Recognizing a loop isoleucine on translation initiation factor IF-3

The most distinctive feature of this site is an isoleucine held between a proline and an alanine in a loop of the target, translation initiation factor IF-3 from the Parcubacteria group. It offers a greasy surface with no charge to pair, while lysines and an arginine stand elsewhere in the same site. A binder therefore has to satisfy two kinds of chemistry at once. The structures and the binding effects described here are all computed predictions; none was measured.

The target sequence, which may be one domain of the protein, is: MRNNRRYKPKIVGKKYRINNWIRSPKVNVINEEGQQLGVLTIQEAMDLATKAGLDLVEVSPIADPPVCRIMDYGKFQYQQNRSQQKKSKKVEIKGVRLSFKIGQHDLSVKQKQVCKFLEQGHKVKIELRLRGRERAFKDRAKELMHQFIQDLGENYKVDKPLSQQGSLITTIITKNN

The starting binder, a 76-residue helical miniprotein, is: SRKRKIERVTEILIRMTLQGPPDPVSYNIAAYIYERDGDPDDDDIEYIKEYIEENIDDLDEENQKYYREILEVLDE

Co-folded model of the target and the binder:
């Protein structure tokens, strides 16, 4: 018995049924030219796809009978993967945190991380939170942030200027083209 | 009713596949509904609406109108 109450399955990443994976004995077929051929047996539909040197792809499983298209599945999948890769390269705002007492080794690691995100085309939100006694040294914390940004070099620009909200100092930077 | 909403959404999704090659958003929704035996619950419906809203602006304008129609049906 499936327990769906605790967790919703992902709606993304559903796989098409193709060729011999199609289970319905009859299918509503659209050929490679976009012509609706009507309802055919699965064998008739497979014969047409094979004769055309193409695949039979179940594009609508919820239809009765299911809708199938005759098409080059490999080309279709390649084109979808290219579109998905473009969407996965959307600009995001990546967070990088500094501490007030950050050492030089950790500072260089953070700088490399910021540069990596910038080279990937993202904006970077740099945050420094003052804790406890550190809150008395706001001006020094701002100087640390300015120096950190300056040390990134000339290939950046400030998207949101350095601002403070209570004990949190933030800025957003982006790559300079 | 919920059943009538799903029947209308199903008809829109089928109409989309008859008009041209599938896009991944329409197929994912169709497969998700299929996995629930054509009877998604209210939580599934809200999840479908969220999925459409997250992706609609990245879709071709022609396809966007089908998804707006689906959202209108689900909101009735």

The isoleucine is target I62. In the starting model, five binder residues touched it: T10 and L13 from helix 1, and A30, I33 and Y34 from helix 2. Beside it, binder Y27 lay among target K14, K15, Y16, V59 and P61, and binder E35 formed a salt bridge with target K14. Binder Y47 and Y51, on helix 3, covered target I11. Changes were tried step by step, each on the template, meaning the best design so far.

The first step made the change T17→I on helix 1 of the binder. The variant scored below the template, which stayed as it was. T17 had touched target V59 and S60, and its backbone had hydrogen-bonded to target R69. I17 touched S60 and V67 instead, without that bond, and binder L13 lost its contact with I62. The missing hydrogen bond may explain part of the drop.

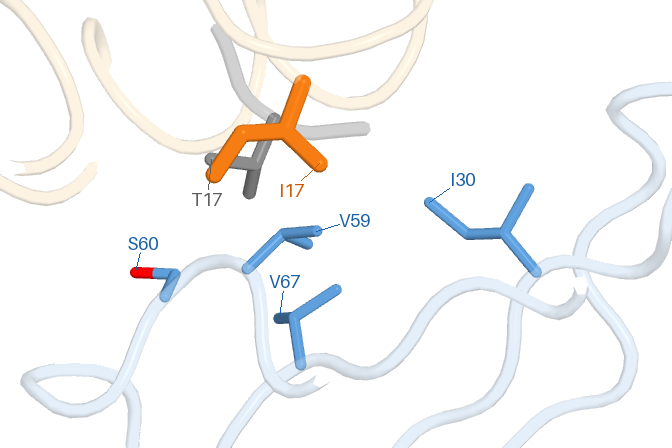
Close-up of T17→I, with the old side chain in gray, the new one in orange and target residues I30, V59, S60 and V67 in blue. Throughout, dashed lines are the polar contacts of just the one model drawn; some don't hold up in repeat predictions, and the text doesn't count them.

Next came P21→W, in the loop between helices 1 and 2. It was predicted to impair binding severely and was not kept. P21 had only grazed target R69, whereas W21 lay against R69, M71 and F76, and the backbone of binder L18 gained a hydrogen bond to target Q36. The added contacts do not explain the result; the bulk of tryptophan in this tight loop may be the problem.

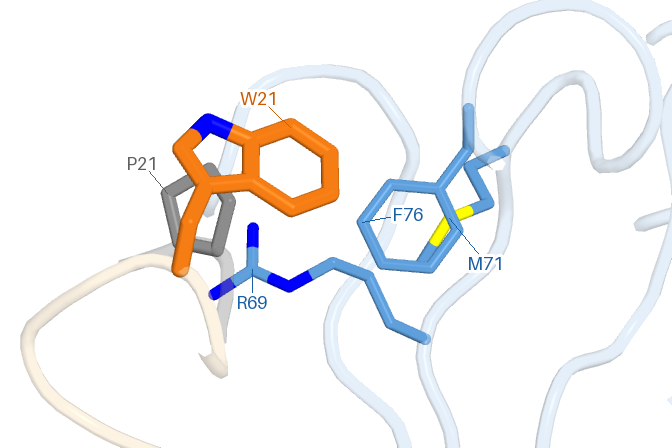
Close-up of P21→W beside target residues R69, M71 and F76.

The following step was Y51→E on helix 3. This variant scored far below the template and was set aside. Y51 had rested on target I11 and V12, but the model could not place E51 reliably. A plausible reason is that a charged side chain replaced an aromatic ring facing two greasy residues.

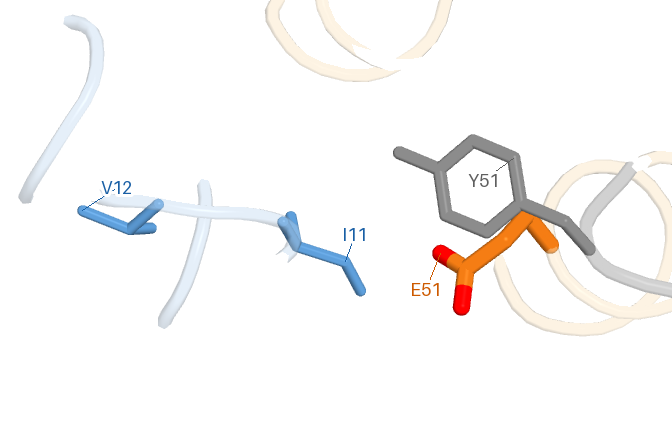
Close-up of Y51→E beside target residues I11 and V12.

D43→A, near the start of helix 3, was then tried. It was expected to be a much weaker binder, so the template was unchanged. D43 had made only slight contact with target K8, and the model with A43 was not reliable. Losing a negative charge near a lysine may have hurt, but so slight a contact does not account for so large a fall.

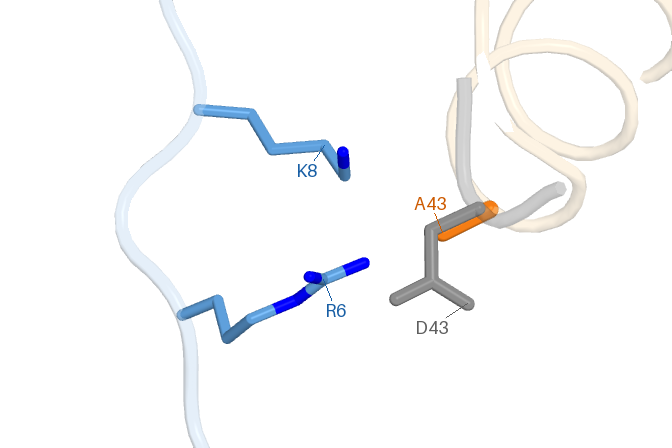
Close-up of D43→A beside target residues R6 and K8.

Two changes on helix 2 were made together: P24→D and A30→S. The pair scored above the template and became the new one. P24 had touched target Q80. D24 kept that contact and added a hydrogen bond to target Y16 and a backbone hydrogen bond to Q80. S30 still touched I62 and now P61 as well. Elsewhere, the L18 backbone bonded to Q36, and binder Y32 reached target P9, while Y47 left K8. The new polar contacts of D24 probably helped, but the two changes were never separated.

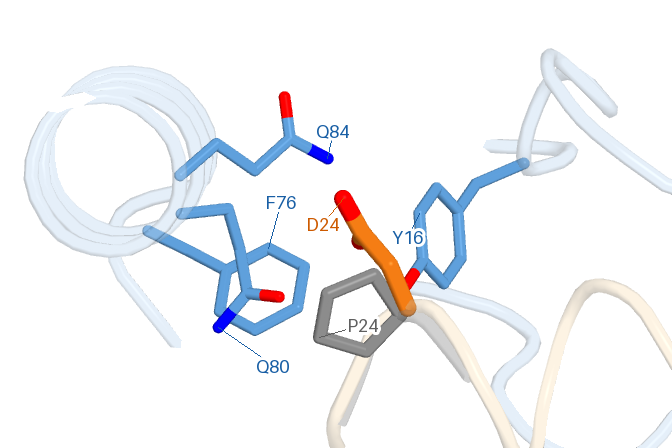
Close-up of P24→D beside target residues Y16, F76, Q80 and Q84, with the old binder laid onto the new pose.

The next step paired P21→Y in the loop with Y27→M on helix 2. Together they were predicted to impair binding severely, and neither was carried forward. Y27 had touched K14, K15, Y16, V59 and P61, with its side chain hydrogen-bonded to the backbone of K15. Neither new residue could be placed with confidence. Methionine has no hydroxyl to make that bond and no aromatic ring, which may have contributed, though P21→Y may have done harm too.

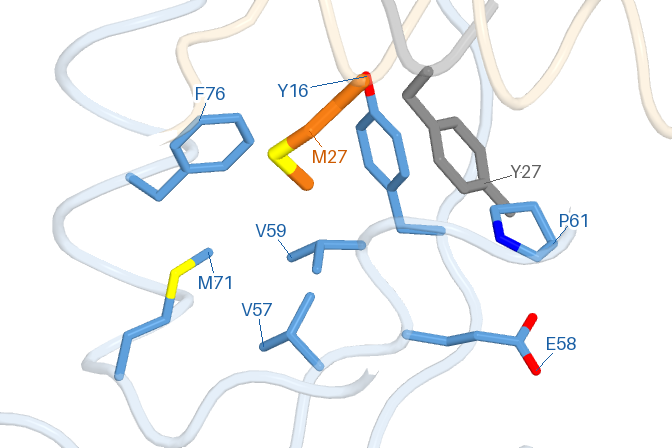
Close-up of Y27→M beside target residues Y16, V57, E58, V59, P61, M71 and F76.

N28→F on helix 2 was then combined with E50→N on helix 3. The double variant scored far below the template, which was retained. The side chain of N28 had hydrogen-bonded to the backbone of target K14 and touched I11, V12 and K14; F28 held no lasting contact. E50 had only brushed target V109 and Q113, and N50 held nothing. The binder also shifted, with D24 losing its backbone bond to Q80 and Y32 its contacts with P9 and I11. Phenylalanine cannot replace asparagine's side-chain hydrogen bond, a likely part of the loss.

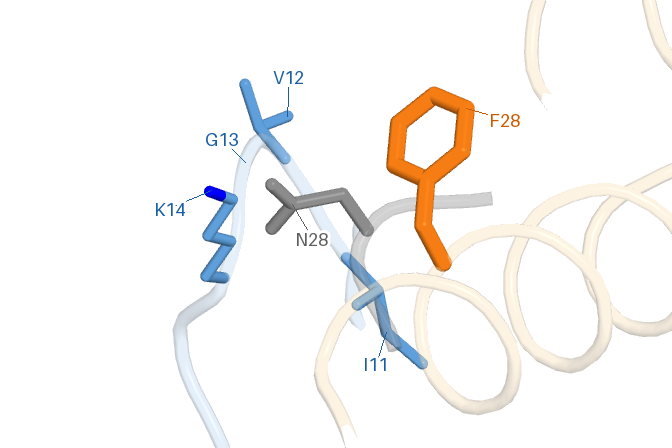
Close-up of N28→F beside target residues I11, V12, G13 and K14.

Another pair on helix 3 followed, Y51→L with N55→Q. It was expected to be a weaker binder, and the template stood. Y51 had covered I11 and V12, while L51 found no stable partner. Q55, by contrast, gained a hydrogen bond to target K87, and D58 gained a salt bridge with target K90. T17 lost V59, Y27 lost its contact with K14, and N28 lost its hydrogen bond there. The new polar contacts evidently did not make up for these losses, perhaps because leucine lacks tyrosine's broad ring.

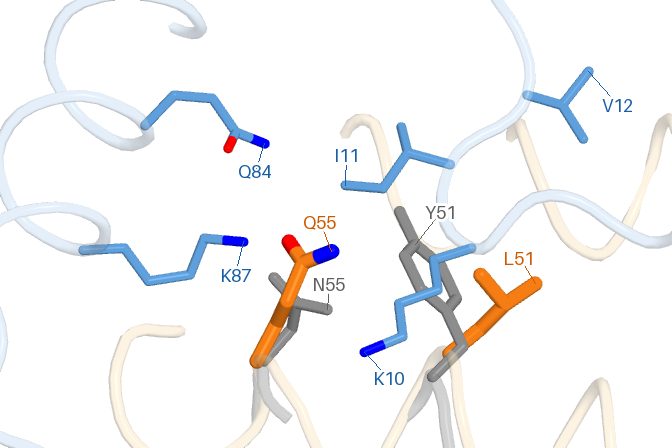
Close-up of Y51→L and N55→Q beside target residues K10, I11, V12, Q84 and K87.

Position 17 was revisited with T17→Y, alongside D57→A on helix 3. The result scored far below the template and was discarded. Y17 still touched V59 and S60, but the backbone bond to R69 was gone. D57 had touched target K94 and hydrogen-bonded to the backbone of G95; A57 did neither. The binder shifted, costing I14 its contact with I62 and N28 its contact with V12. Both changes removed hydrogen bonds, so the blame cannot be divided.

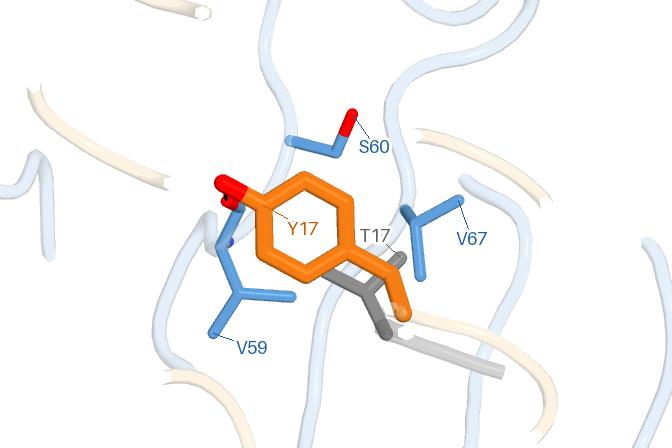
Close-up of T17→Y beside target residues V59, S60 and V67.

P22→L, in the loop after helix 1, was tested alone. It scored level with the template, which was kept. P22 had touched V59 and F76; L22 touched those and also R69 and M71. Meanwhile the L18 backbone lost its bond to Q36. The gains and the loss may roughly have cancelled.

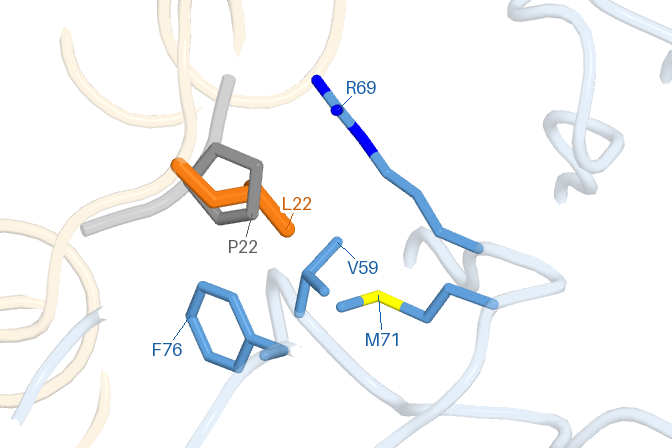
Close-up of P22→L beside target residues V59, R69, M71 and F76.

Y27→W was next, together with D75→Y on helix 4. The pair was predicted to impair binding severely and went no further. Y27 had its contacts around K15 and its hydrogen bond to that residue's backbone, and the backbone of D75 had bonded to target R131. Neither replacement was placed reliably. Tryptophan is aromatic too, but it is larger and has no hydroxyl, so size or polarity could matter here; D75→Y clouds the answer.

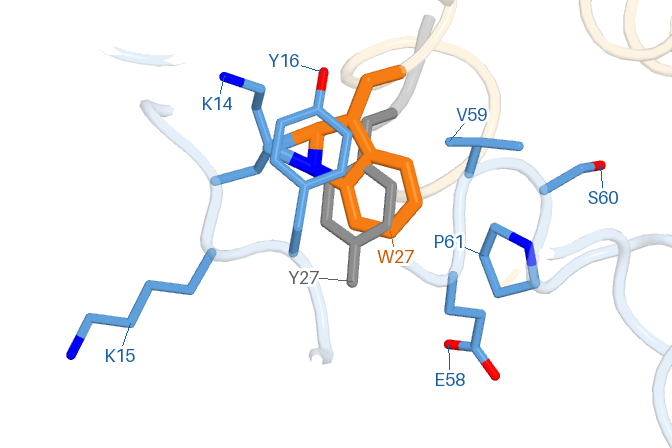
Close-up of Y27→W beside target residues K14, K15, Y16, E58, V59, S60 and P61.

E54→M on helix 3 and L71→E on helix 4 were then made together. The variant scored below the template and was not adopted. E54 had touched target F117, and L71 had only skimmed target R97. Neither new side chain held a steady contact, and S30 lost P61. These modest losses do not show which change mattered more.

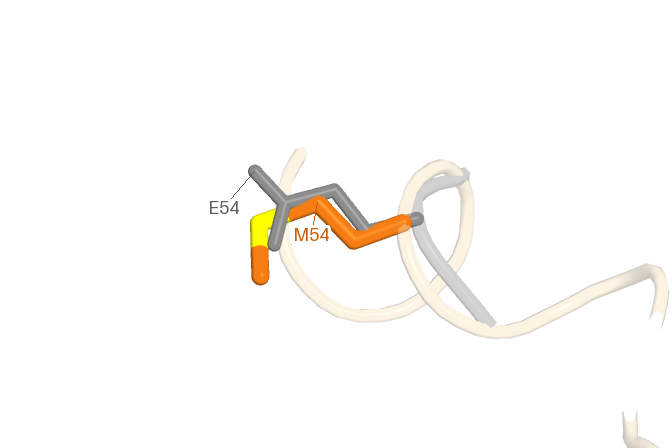
Close-up of E54→M, with the old binder laid onto the new pose and no target residue close enough to be drawn.

The loop returned with P22→V. This single change was predicted to improve binding, and it was carried forward. V22 kept P22's contacts with V59 and F76 and added R69, while L18 newly touched target I30. Valine is greasy and smaller than leucine, which may suit this spot.

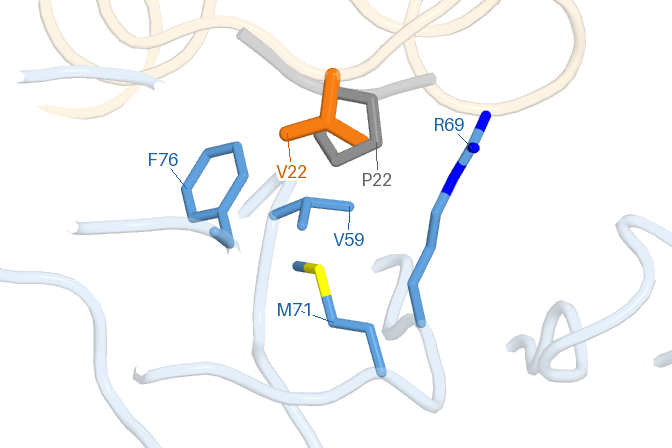
Close-up of P22→V beside target residues V59, R69, M71 and F76.

L18→F on helix 1 was paired with Y32→N on helix 2. It was expected to be a weaker binder, leaving the template in place. F18 kept L18's contacts with I30, Q36 and V67 and added N28 of the target. N32 kept I11 but lost P9. Farther out, binder E53 lost a salt bridge with target K110 and E54 its contact with Q113, though E46 also moved away from the like charge of target D106. Swapping a ring for a small polar side chain at 32 may have cost something, but the two changes remain entangled.

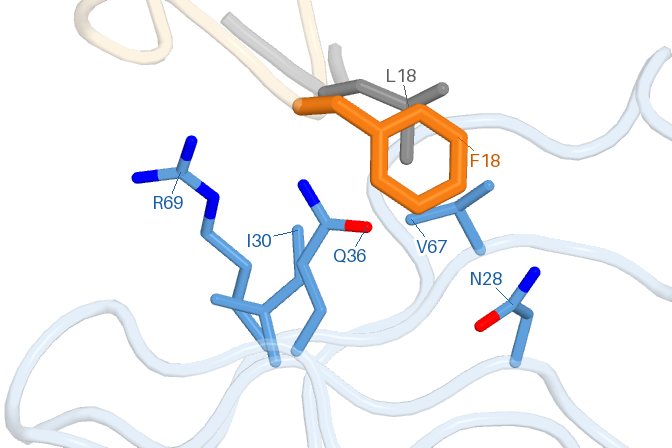
Close-up of L18→F beside target residues N28, I30, Q36, V67 and R69.

T17→W was then tried with I48→F on helix 3. The two together scored far below the template and were dropped. W17 kept the backbone bond to R69 and touched V59, S60, I62 and V67; F48 settled on I11, which I48 had only grazed, and Y47 reached target K10. Yet N28 lost its hydrogen bond to K14, and both N28 and A31 lost contact with that lysine. The bulk of the new side chains may have disturbed helix 2.

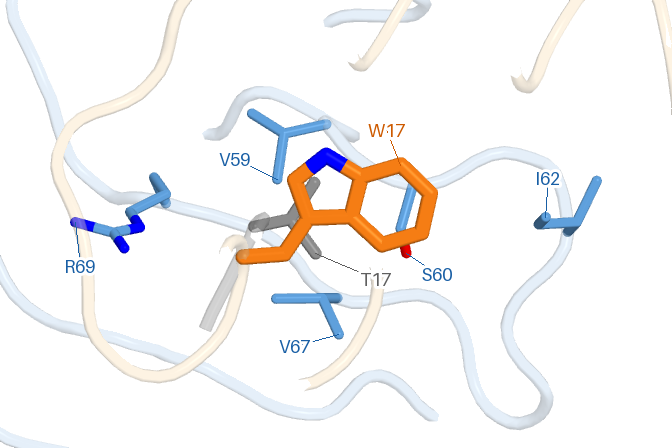
Close-up of T17→W beside target residues V59, S60, I62, V67 and R69.

T17→S came with Y47→A on helix 3. The pair scored above the template and replaced it. S17 kept the backbone bond to R69 but exchanged V59 and S60 for V67. Y47 had touched I11 and hydrogen-bonded to its backbone; A47 touched P9 instead. D43 also reached P9, I48 met I11, and N28 touched G13 rather than I11 and K14. E35 lost some contact with K14. Smaller side chains may have let the helices settle closer, but neither change can claim the gain alone.

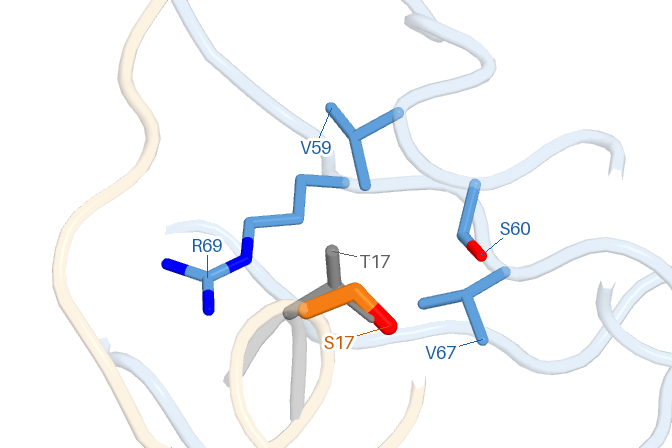
Close-up of T17→S beside target residues V59, S60, V67 and R69.

L18→E was combined with G20→W, at the end of helix 1 and in the loop after it. The variant scored below the template and was not retained. E18 still touched I30 and V67, but the backbone bond from position 20 to R69 disappeared, and W20 only grazed that arginine. S17 lost V67, and a backbone bond to Q80 passed from D24 to V22. A charge facing greasy I30 and V67 is a likely handicap, as is the lost bond.

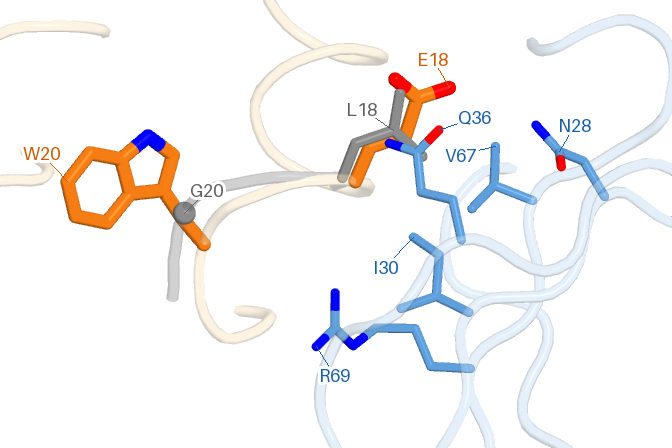
Close-up of L18→E and G20→W beside target residues N28, I30, Q36, V67 and R69, with the old binder laid onto the new pose.

The best design overall was therefore the one carrying T17→S, P22→V, P24→D, A30→S and Y47→A. It is predicted to bind far better than the start, with a confidently modelled interface. Its sequence is: SRKRKIERVTEILIRMSLQGPVDDVSYNISAYIYERDGDPDDDDIEAIKEYIEENIDDLDEENQKYYREILEVLDE

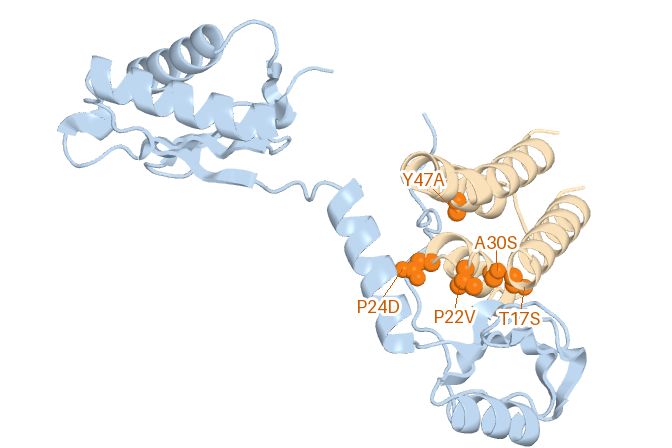
The whole complex, with the target in pale blue, the binder in pale orange and the side chains that differ from the start as orange spheres.

Around I62, the predictions favor a greasy cover from L13, I14 and I33, helped by T10 and Y34, with a small serine at position 30. That serine was tested only alongside P24→D. Where K14, K15 and Y16 meet V59 and P61, they favor tyrosine at position 27, which offers both a ring and a hydroxyl. Methionine and tryptophan there both fell far short, though each came with a second change.

N28 is best kept for its side-chain hydrogen bond to the K14 backbone, and E35 for its salt bridge with K14. Aspartate at 24 can bond to Y16. Over I11, position 51 favors an aromatic tyrosine: glutamate failed alone, and leucine scored lower beside another change. D43 also seems worth keeping, although its contacts do not say why.

Near R69, position 17 favors a small polar residue: isoleucine scored lower alone, while tyrosine and tryptophan did so in pairs. Position 22 favors valine, with leucine no better than the original proline. Leucine at 18 and glycine at 20 are the safer choices, and so is proline at 21, where tryptophan alone was predicted to be very costly. What to avoid is bulk at 17 and 21, charge against I11, I30 or V67, and any exchange that buys new contacts by giving up the hydrogen bonds to K14, K15 or R69.